# Editing an antibody Fv against UPF0250 protein IL0958

The target is UPF0250 protein IL0958 from Idiomarina loihiensis.

Target sequence (residues cited without a prefix): MQKTRFDELVDFPCHFTFKVMGVASDSLPDQVVEVLQEHAPGDYSPSVKPSSKGNYHSISVAVRVESQQHIEILYRSLSDIEDVRYVL

Starting Fv (heavy chain H:, light chain L:, each numbered sequentially): VH: QVQLVQSGAEVKKPGASVKVSCKASGYTVTTTSFHWVRQAPGQGLEWMGRIKLYDGETKYAPRLQDRVTMTRDTSTSTVYMELSSLRSEDTAVYYCARRQMLSLGYWGQGTTVTVSS VL: DVVMTQSPLSLPVTLGQPASISCKSSQSLLDDFGRNLLNWFQQRPGQSPRRLIYWASIRDSGVPDRFSGSGSGTDFTLKISRVEAEDVGVYYCMQSLQLPYTFGQGTRLEIK

Structure prediction before any mutation:
């Protein structure tokens, strides 16, 4: 089961920052946003940084999440992107 | 729930081509990718290649790269695998599978392709 | 290409008894994030493969808890704690660390 960062003491809704580590690709941030629009419609400006490990980019985006189940759906959906290797 | 539905069985002669379709029914996002895996009668599984739905980018197994072509239609969430210059050893069940959790989490029902003279 | 080697290739088991299948890879399956990208699939007679385990030890949704995976690096094991009649089929390990994905030869599990 994919790990989440929230514990049972967090009140929903709240903002949760996902970090998506993937193979460098010009389209990867747009693909991340497409996943977010499907499960958490909104306006997003993800930040993109080269990772210090390997040849990866780190994409960070804050998302308003409604529940633990909502976080789990997002982790699974972001992990389904072919170039994604890890989601925090 | 995601379901992958493949086209029906095919019988082909050596030298012909075959094109197998795989349609994702239910919920599908354009960021997913599809892999093709085949299984000759009584044998194991062989990965053939994958295609990204988002941009159509492909990677093929080196053994097949000169004979296999994968395409997609994002409007119908359908991917296709075409294998040309068929030989009897291409007789197999051809599966599509969808990437999930850095693995192959969903599988189609398989398409039997028989190559005989 | 990463070579995946399963043993045994044939595994007769008495109902209710445990079963264990080994899979060895020609290189480490540990990714840059500390996960082992080793997967186990079950193929029942006449059916498509079904994923049982991903990331070496994570049981897929709907998979009975009598199935478990373990191991790291190059050595991995699938265990069935109590074999049931419905477990008959062929079991494959697969690495998904790099393309091409590669499978073990398969282990045929039969009830004796």
């Amino acid at each position: 089961m994919q790990k989440t960062r929230f514990d049972e003491l967090v009140d929903f809704p709240c903002h949760f920052t996902f970090k998506v580590m993937g193979v460098a690709s010009d389209s990867l941030p747009d693909q991340v946003v497409e996943v977010l629009q499907e499960h958490a419609p909104g306006d997003y400006s993800p930040s993109v940084k080269p990772s210090s490990k390997g040849n990866y980019h780190s994409i960070s985006v804050a998302v308003r999440v409604e529940s633990q189940q909502h976080i789990e759906i997002l982790y699974r959906s972001l992990s389904d992107i072919e170039d994604v290797r890890y989601v925090l | 729930q995601v379901q992958l539905v493949q086209s029906g069985a095919e019988v082909k002669k050596p030298g012909a081509s075959v094109k197998v379709s795989c349609k994702a029914s239910g919920y599908t996002v354009t960021t997913t990718s599809f892999h093709w895996v085949r299984q000759a009668p009584g044998q194991g599984l062989e990965w053939m290649g994958r295609i990204k739905l988002y941009d159509g980018e492909t990677k093929y197994a080196p053994r097949l790269q000169d004979r296999v072509t994968m395409t997609r239609d994002t409007s119908t969430s359908t991917v296709y695998m075409e294998l040309s210059s068929l030989r009897s050893e291409d007789t197999a069940v051809y599966y599509c599978a969808r990437r999930q959790m850095l693995s192959l989490g969903y599988w189609g029902q398989g398409t039997t392709v028989t190559v005989s003279s | 290409d990463v070579v995946m080697t399963q043993s045994p290739l044939s595994l007769p088991v008495t109902l209710g008894q445990p079963a264990s299948i080994s899979c060895k890879s020609s290189q480490s399956l540990l990714d840059d994030f500390g996960r082992n990208l080793l997967n186990w699939f079950q193929q029942r007679p006449g059916q498509s493969p079904r994923r049982l385990i991903y990331w070496a030890s994570i049981r897929d949704s709907g998979v009975p808890d009598r199935f478990s995976g373990s191991g790291s690096g190059t050595d991995f094991t699938l265990k069935i704690s109590r074999v049931e009649a419905e477990d008959v089929g062929v079991y494959y390990c697969m690495q998904s660390l790099q393309l091409p994905y590669t499978f073990g030869q398969g282990t045929r599990l039969e009830i004796k």

All structures and changes in binding described here are computational predictions, not experimental observations.

## H:T28G and H:T30R

With H:T28G and H:T30R in CDR-H1, the variant ranks higher than the starting design and becomes the baseline. Position H:28, previously without a steady contact, now hydrogen-bonds to E38 through its backbone. The arginine replaces threonine's hydrogen bond to E34 with a salt bridge. Both changes plausibly suit this acidic helix, but their effects cannot be separated.

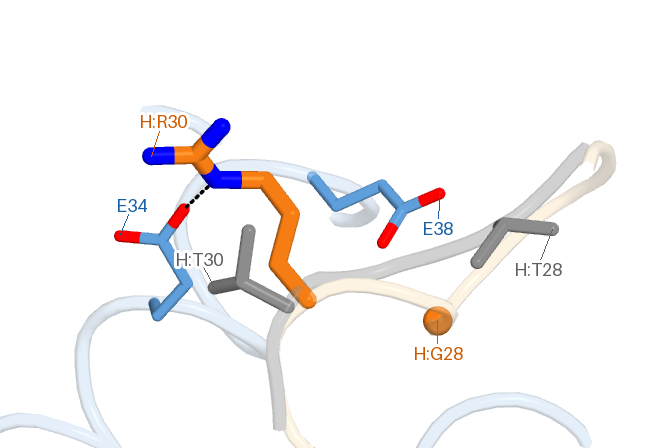
H:T30R and H:T28G beside E34 and E38, with old side chains gray, new ones orange and target residues blue. The close-ups each come from a single predicted structure, whose polar contacts are dashed; the text goes by what most predictions agree on, which may be fewer bonds.

## H:L102Q and L:R35Q

Combining H:L102Q with L:R35Q leaves the rank about the same, so the baseline stays. In CDR-H3, glutamine keeps leucine's contact with R85 and adds a hydrogen bond to its backbone. In CDR-L1, glutamine reproduces arginine's contacts with the R85 backbone and Y86, suggesting that these need no positive charge.

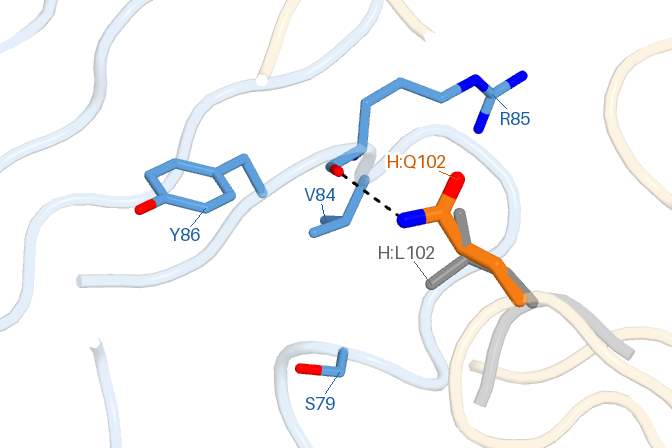
H:L102Q near S79, V84, R85 and Y86.

## H:T32V and H:T58A

The H:T32V, H:T58A variant ranks about level with the baseline and is set aside. Lacking a hydroxyl, valine rests against D80 where threonine hydrogen-bonds to its backbone. Position H:58, in CDR-H2, has no steady target contact either way.

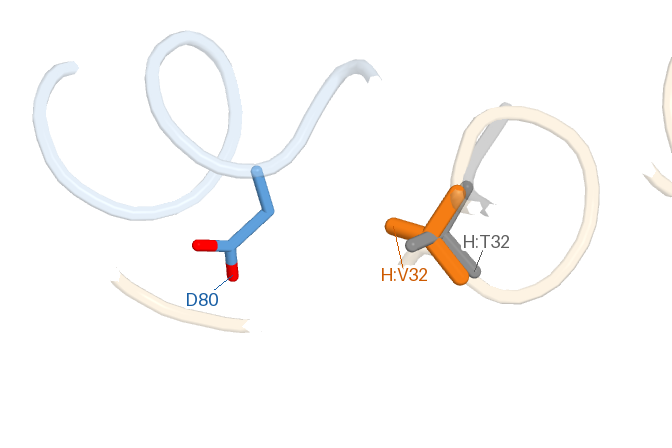
H:T32V beside D80.

## H:L102F and L:Y101W

Together, H:L102F and L:Y101W rank lower and are dropped. Phenylalanine reaches V84 as well as R85, while neither aromatic residue at L:101, in CDR-L3, steadily touches the target. These contacts do not explain the decline.

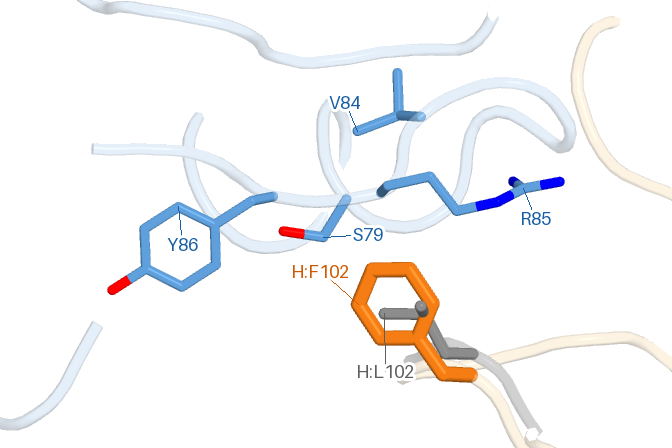
H:L102F near S79, V84, R85 and Y86.

## H:L53A, H:Q100E, H:L102F and L:R35Q

The variant carrying H:L53A, H:Q100E, H:L102F and L:R35Q ranks higher, and all four edits enter the baseline. Where glutamine lies against D80, H:E100 forms a salt bridge with R76, although D80's like charge is close. Leucine at H:102 meets only R85, whereas the broad phenylalanine ring covers S79, V84, R85 and Y86.

L:Q35 keeps the Y86 contact but loses the R85 backbone bond, and H:53 has no steady contact before or after. Nearby, H:R98 gains a salt bridge with D80. A better CDR-H3 fit is a plausible explanation, though no edit is isolated.

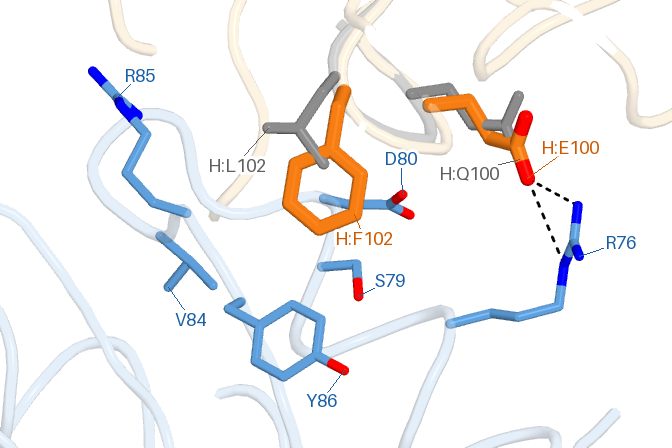
H:L102F and H:Q100E with R76, S79, D80, V84, R85 and Y86.

## H:Y54R and H:R99Y

Introducing H:Y54R and H:R99Y sends the rank far lower, and neither is kept. The variant cannot be placed reliably on the target. In the baseline, H:Y54 in CDR-H2 touches Q31, while H:R99 in CDR-H3 pairs with E82 and hydrogen-bonds to the backbone of S79, D80, I81 and V84. Tyrosine lacks arginine's charge and multiple donors, so it probably cannot sustain this network.

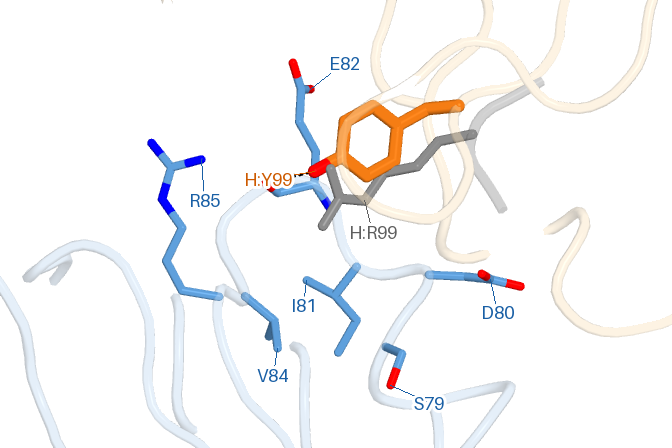
H:R99Y with the target stretch from S79 to R85.

## H:R30T, H:T31V, H:T32S and H:F102L

The rank is essentially unchanged by H:R30T, H:T31V, H:T32S and H:F102L, and the baseline stands. The E34 salt bridge reverts to a hydrogen bond, and leucine retains only R85. Valine at H:31 adds Q31 and I81 to threonine's contacts with E34 and V35, while H:32 still just grazes D80. Gains and losses may cancel.

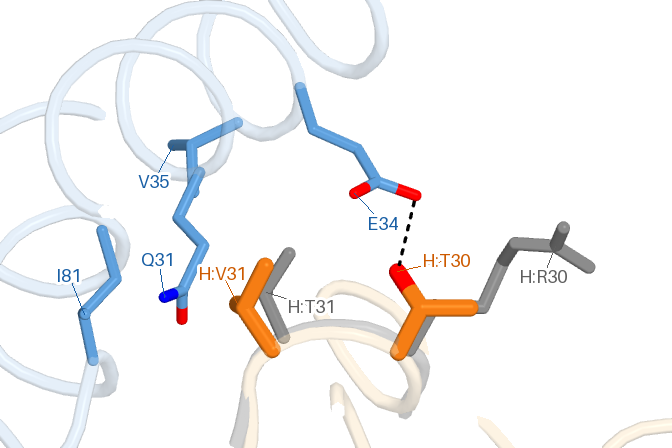
H:T31V and H:R30T near Q31, E34, V35 and I81.

## H:R30Y, H:S33K, H:H35R and H:R99M

A variant with H:R30Y, H:S33K, H:H35R and H:R99M ranks far lower and is discarded. No dependable model of its complex emerges. The edits remove arginines that pair with E34 and E82, along with the serine that hydrogen-bonds to E82. Long cations at H:33 and H:35 do not compensate, perhaps because E82 needs precisely placed partners.

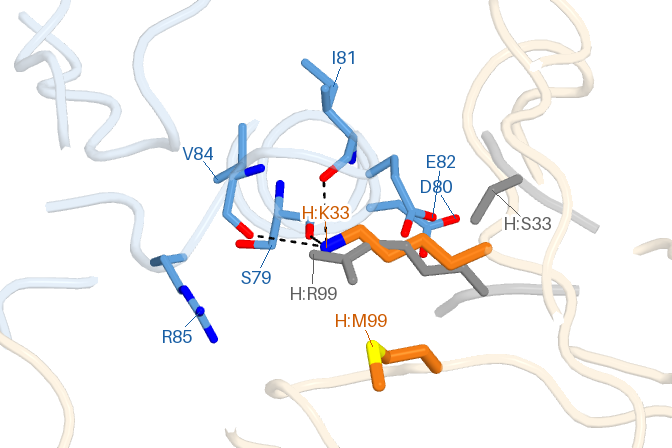
H:R99M and H:S33K with E82 and neighboring target residues.

## H:E100Q and L:Q35R

The reversions H:E100Q and L:Q35R rank about even with the baseline and are not adopted. Glutamine gives up the R76 salt bridge but also removes the like charge near D80, while arginine regains the R85 backbone bond. The two pairings appear roughly interchangeable.

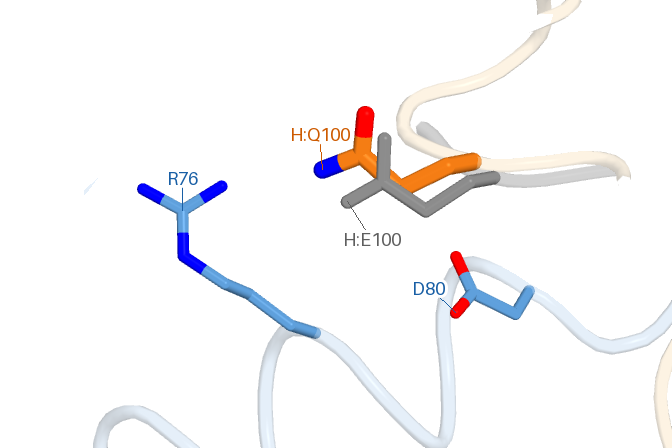
H:E100Q beside R76 and D80.

## H:Y54H and L:Q35F

Pairing H:Y54H with L:Q35F ranks far lower, so the baseline holds. Histidine keeps the Q31 contact and adds a hydrogen bond to E34, but the salt bridge from H:R30 to E34 disappears. Phenylalanine, like glutamine, lies against Y86. Since an earlier variant loses that bridge without dropping in rank, the contacts leave this fall largely unexplained.

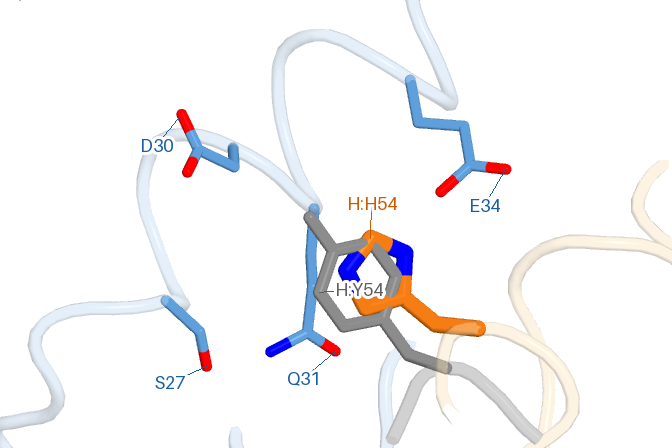
H:Y54H near S27, D30, Q31 and E34.

## H:V29F and H:T58A

With H:V29F and H:T58A, the design ranks slightly higher and becomes the baseline. Neither position steadily contacts the target before or after. Nearby, H:Y27 trades contact with S77 for E38, and H:T32 gains a hydrogen bond to the D80 backbone. The small benefit may reflect a resettling of CDR-H1.

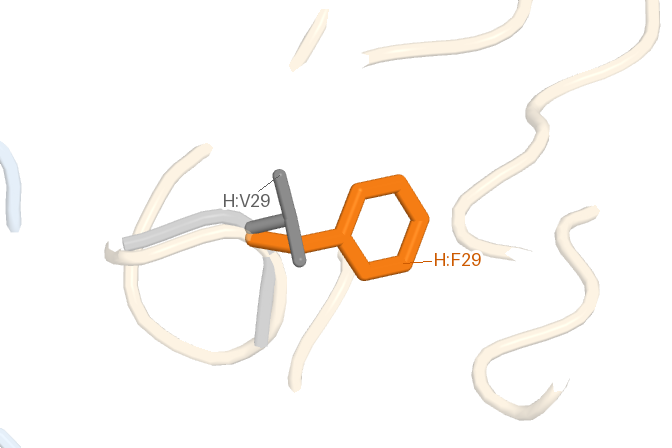
H:V29F, with no target residue close enough to draw.

## H:G28S and H:T31V

A slightly lower rank follows H:G28S and H:T31V, which are not retained. Serine preserves the backbone bond to E38, and valine again adds Q31 and I81. However, H:F102 and L:Q35 both lose Y86, so closer packing on one side may come at the other's expense.

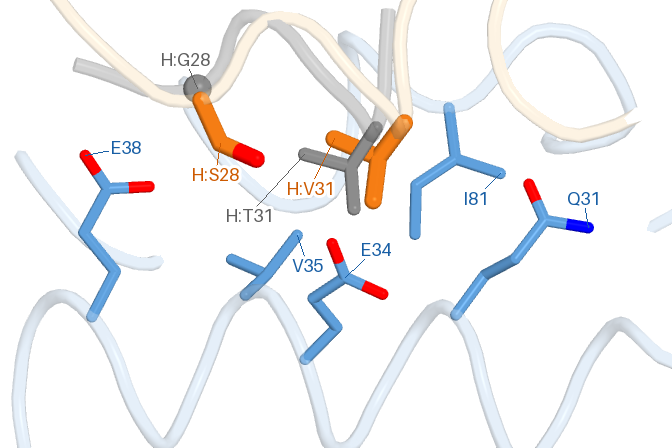
H:T31V and H:G28S with Q31, E34, V35, E38 and I81.

## H:T32V and H:F102L

The combination of H:T32V and H:F102L ranks lower and is rejected. Valine exchanges the D80 backbone bond for simple contact, and leucine gives up S79, V84 and Y86. Each edit also appears in an earlier variant of unchanged rank, so the cost seems to depend on the surrounding residues.

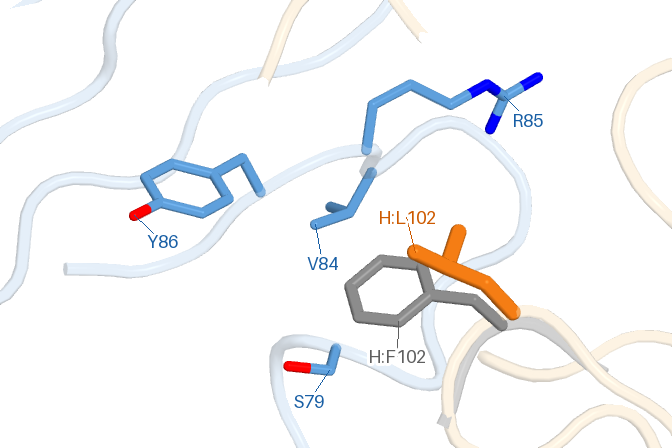
H:F102L near S79, V84, R85 and Y86.

## H:Y27T and H:R99S

After H:Y27T and H:R99S, the design ranks far lower, and the baseline remains. Threonine hydrogen-bonds to E38 but lacks tyrosine's contact with H39. The short serine only brushes D80 and E82, forfeiting arginine's salt bridge and backbone bonds, and H:R98 loses its bridge to D80. Losing H:R99 is the likelier cause, though it is never edited alone.

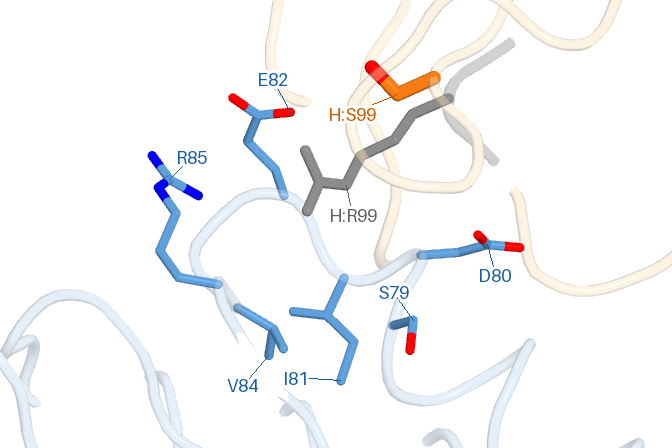
H:R99S with the target stretch from S79 to R85.

## L:Y54D and L:W55K

The edits L:Y54D and L:W55K leave the rank much as it is and are not carried forward. Aspartate at framework position L:54 loses tyrosine's hydrogen bond to R76. In CDR-L2, tryptophan skims Y75 and Y86, and lysine only Y75. These contacts seem dispensable, although a new bond from L:Q35 to the R85 backbone may compensate.

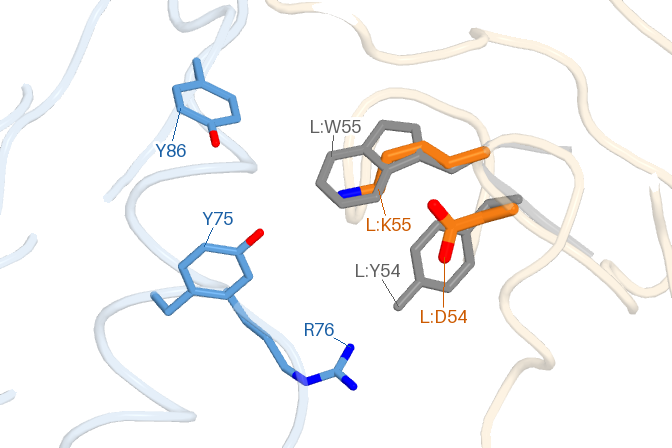
L:W55K and L:Y54D near Y75, R76 and Y86.

## The final design and what the target favors

The best design carries H:T28G, H:V29F, H:T30R, H:L53A, H:T58A, H:Q100E, H:L102F and L:R35Q. It ranks far higher than the start, with a confidently predicted interface.

Final Fv: VH: QVQLVQSGAEVKKPGASVKVSCKASGYGFRTTSFHWVRQAPGQGLEWMGRIKAYDGEAKYAPRLQDRVTMTRDTSTSTVYMELSSLRSEDTAVYYCARREMFSLGYWGQGTTVTVSS VL: DVVMTQSPLSLPVTLGQPASISCKSSQSLLDDFGQNLLNWFQQRPGQSPRRLIYWASIRDSGVPDRFSGSGSGTDFTLKISRVEAEDVGVYYCMQSLQLPYTFGQGTRLEIK

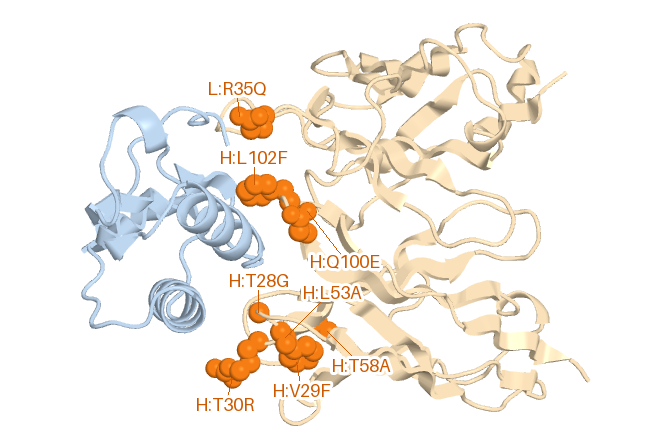
The final complex, with the target pale blue, the binder pale orange and side chains that differ from the start as orange spheres.

Above all, the predictions favor well-placed cations and hydrogen-bond donors around target residues S79 to V84. Arginine at H:99 engages both the backbone and E82, supported by a small hydroxyl at H:33 and by salt bridges from H:R50, H:K52 and H:R98.

Around R85 and Y86, they favor aromatic rings at H:102 and L:33, with glutamine or arginine at L:35. Glutamate or glutamine can serve at H:100. Along the helix bearing E34 and E38, the favored set is H:Y27, H:G28 and H:R30, though that arginine is replaceable in some combinations.

The predictions argue most consistently against replacing H:R99. They also disfavor H:Y54H with L:Q35F, H:L102F with L:Y101W, and H:T32V with H:F102L, without showing which edit in each pair is responsible.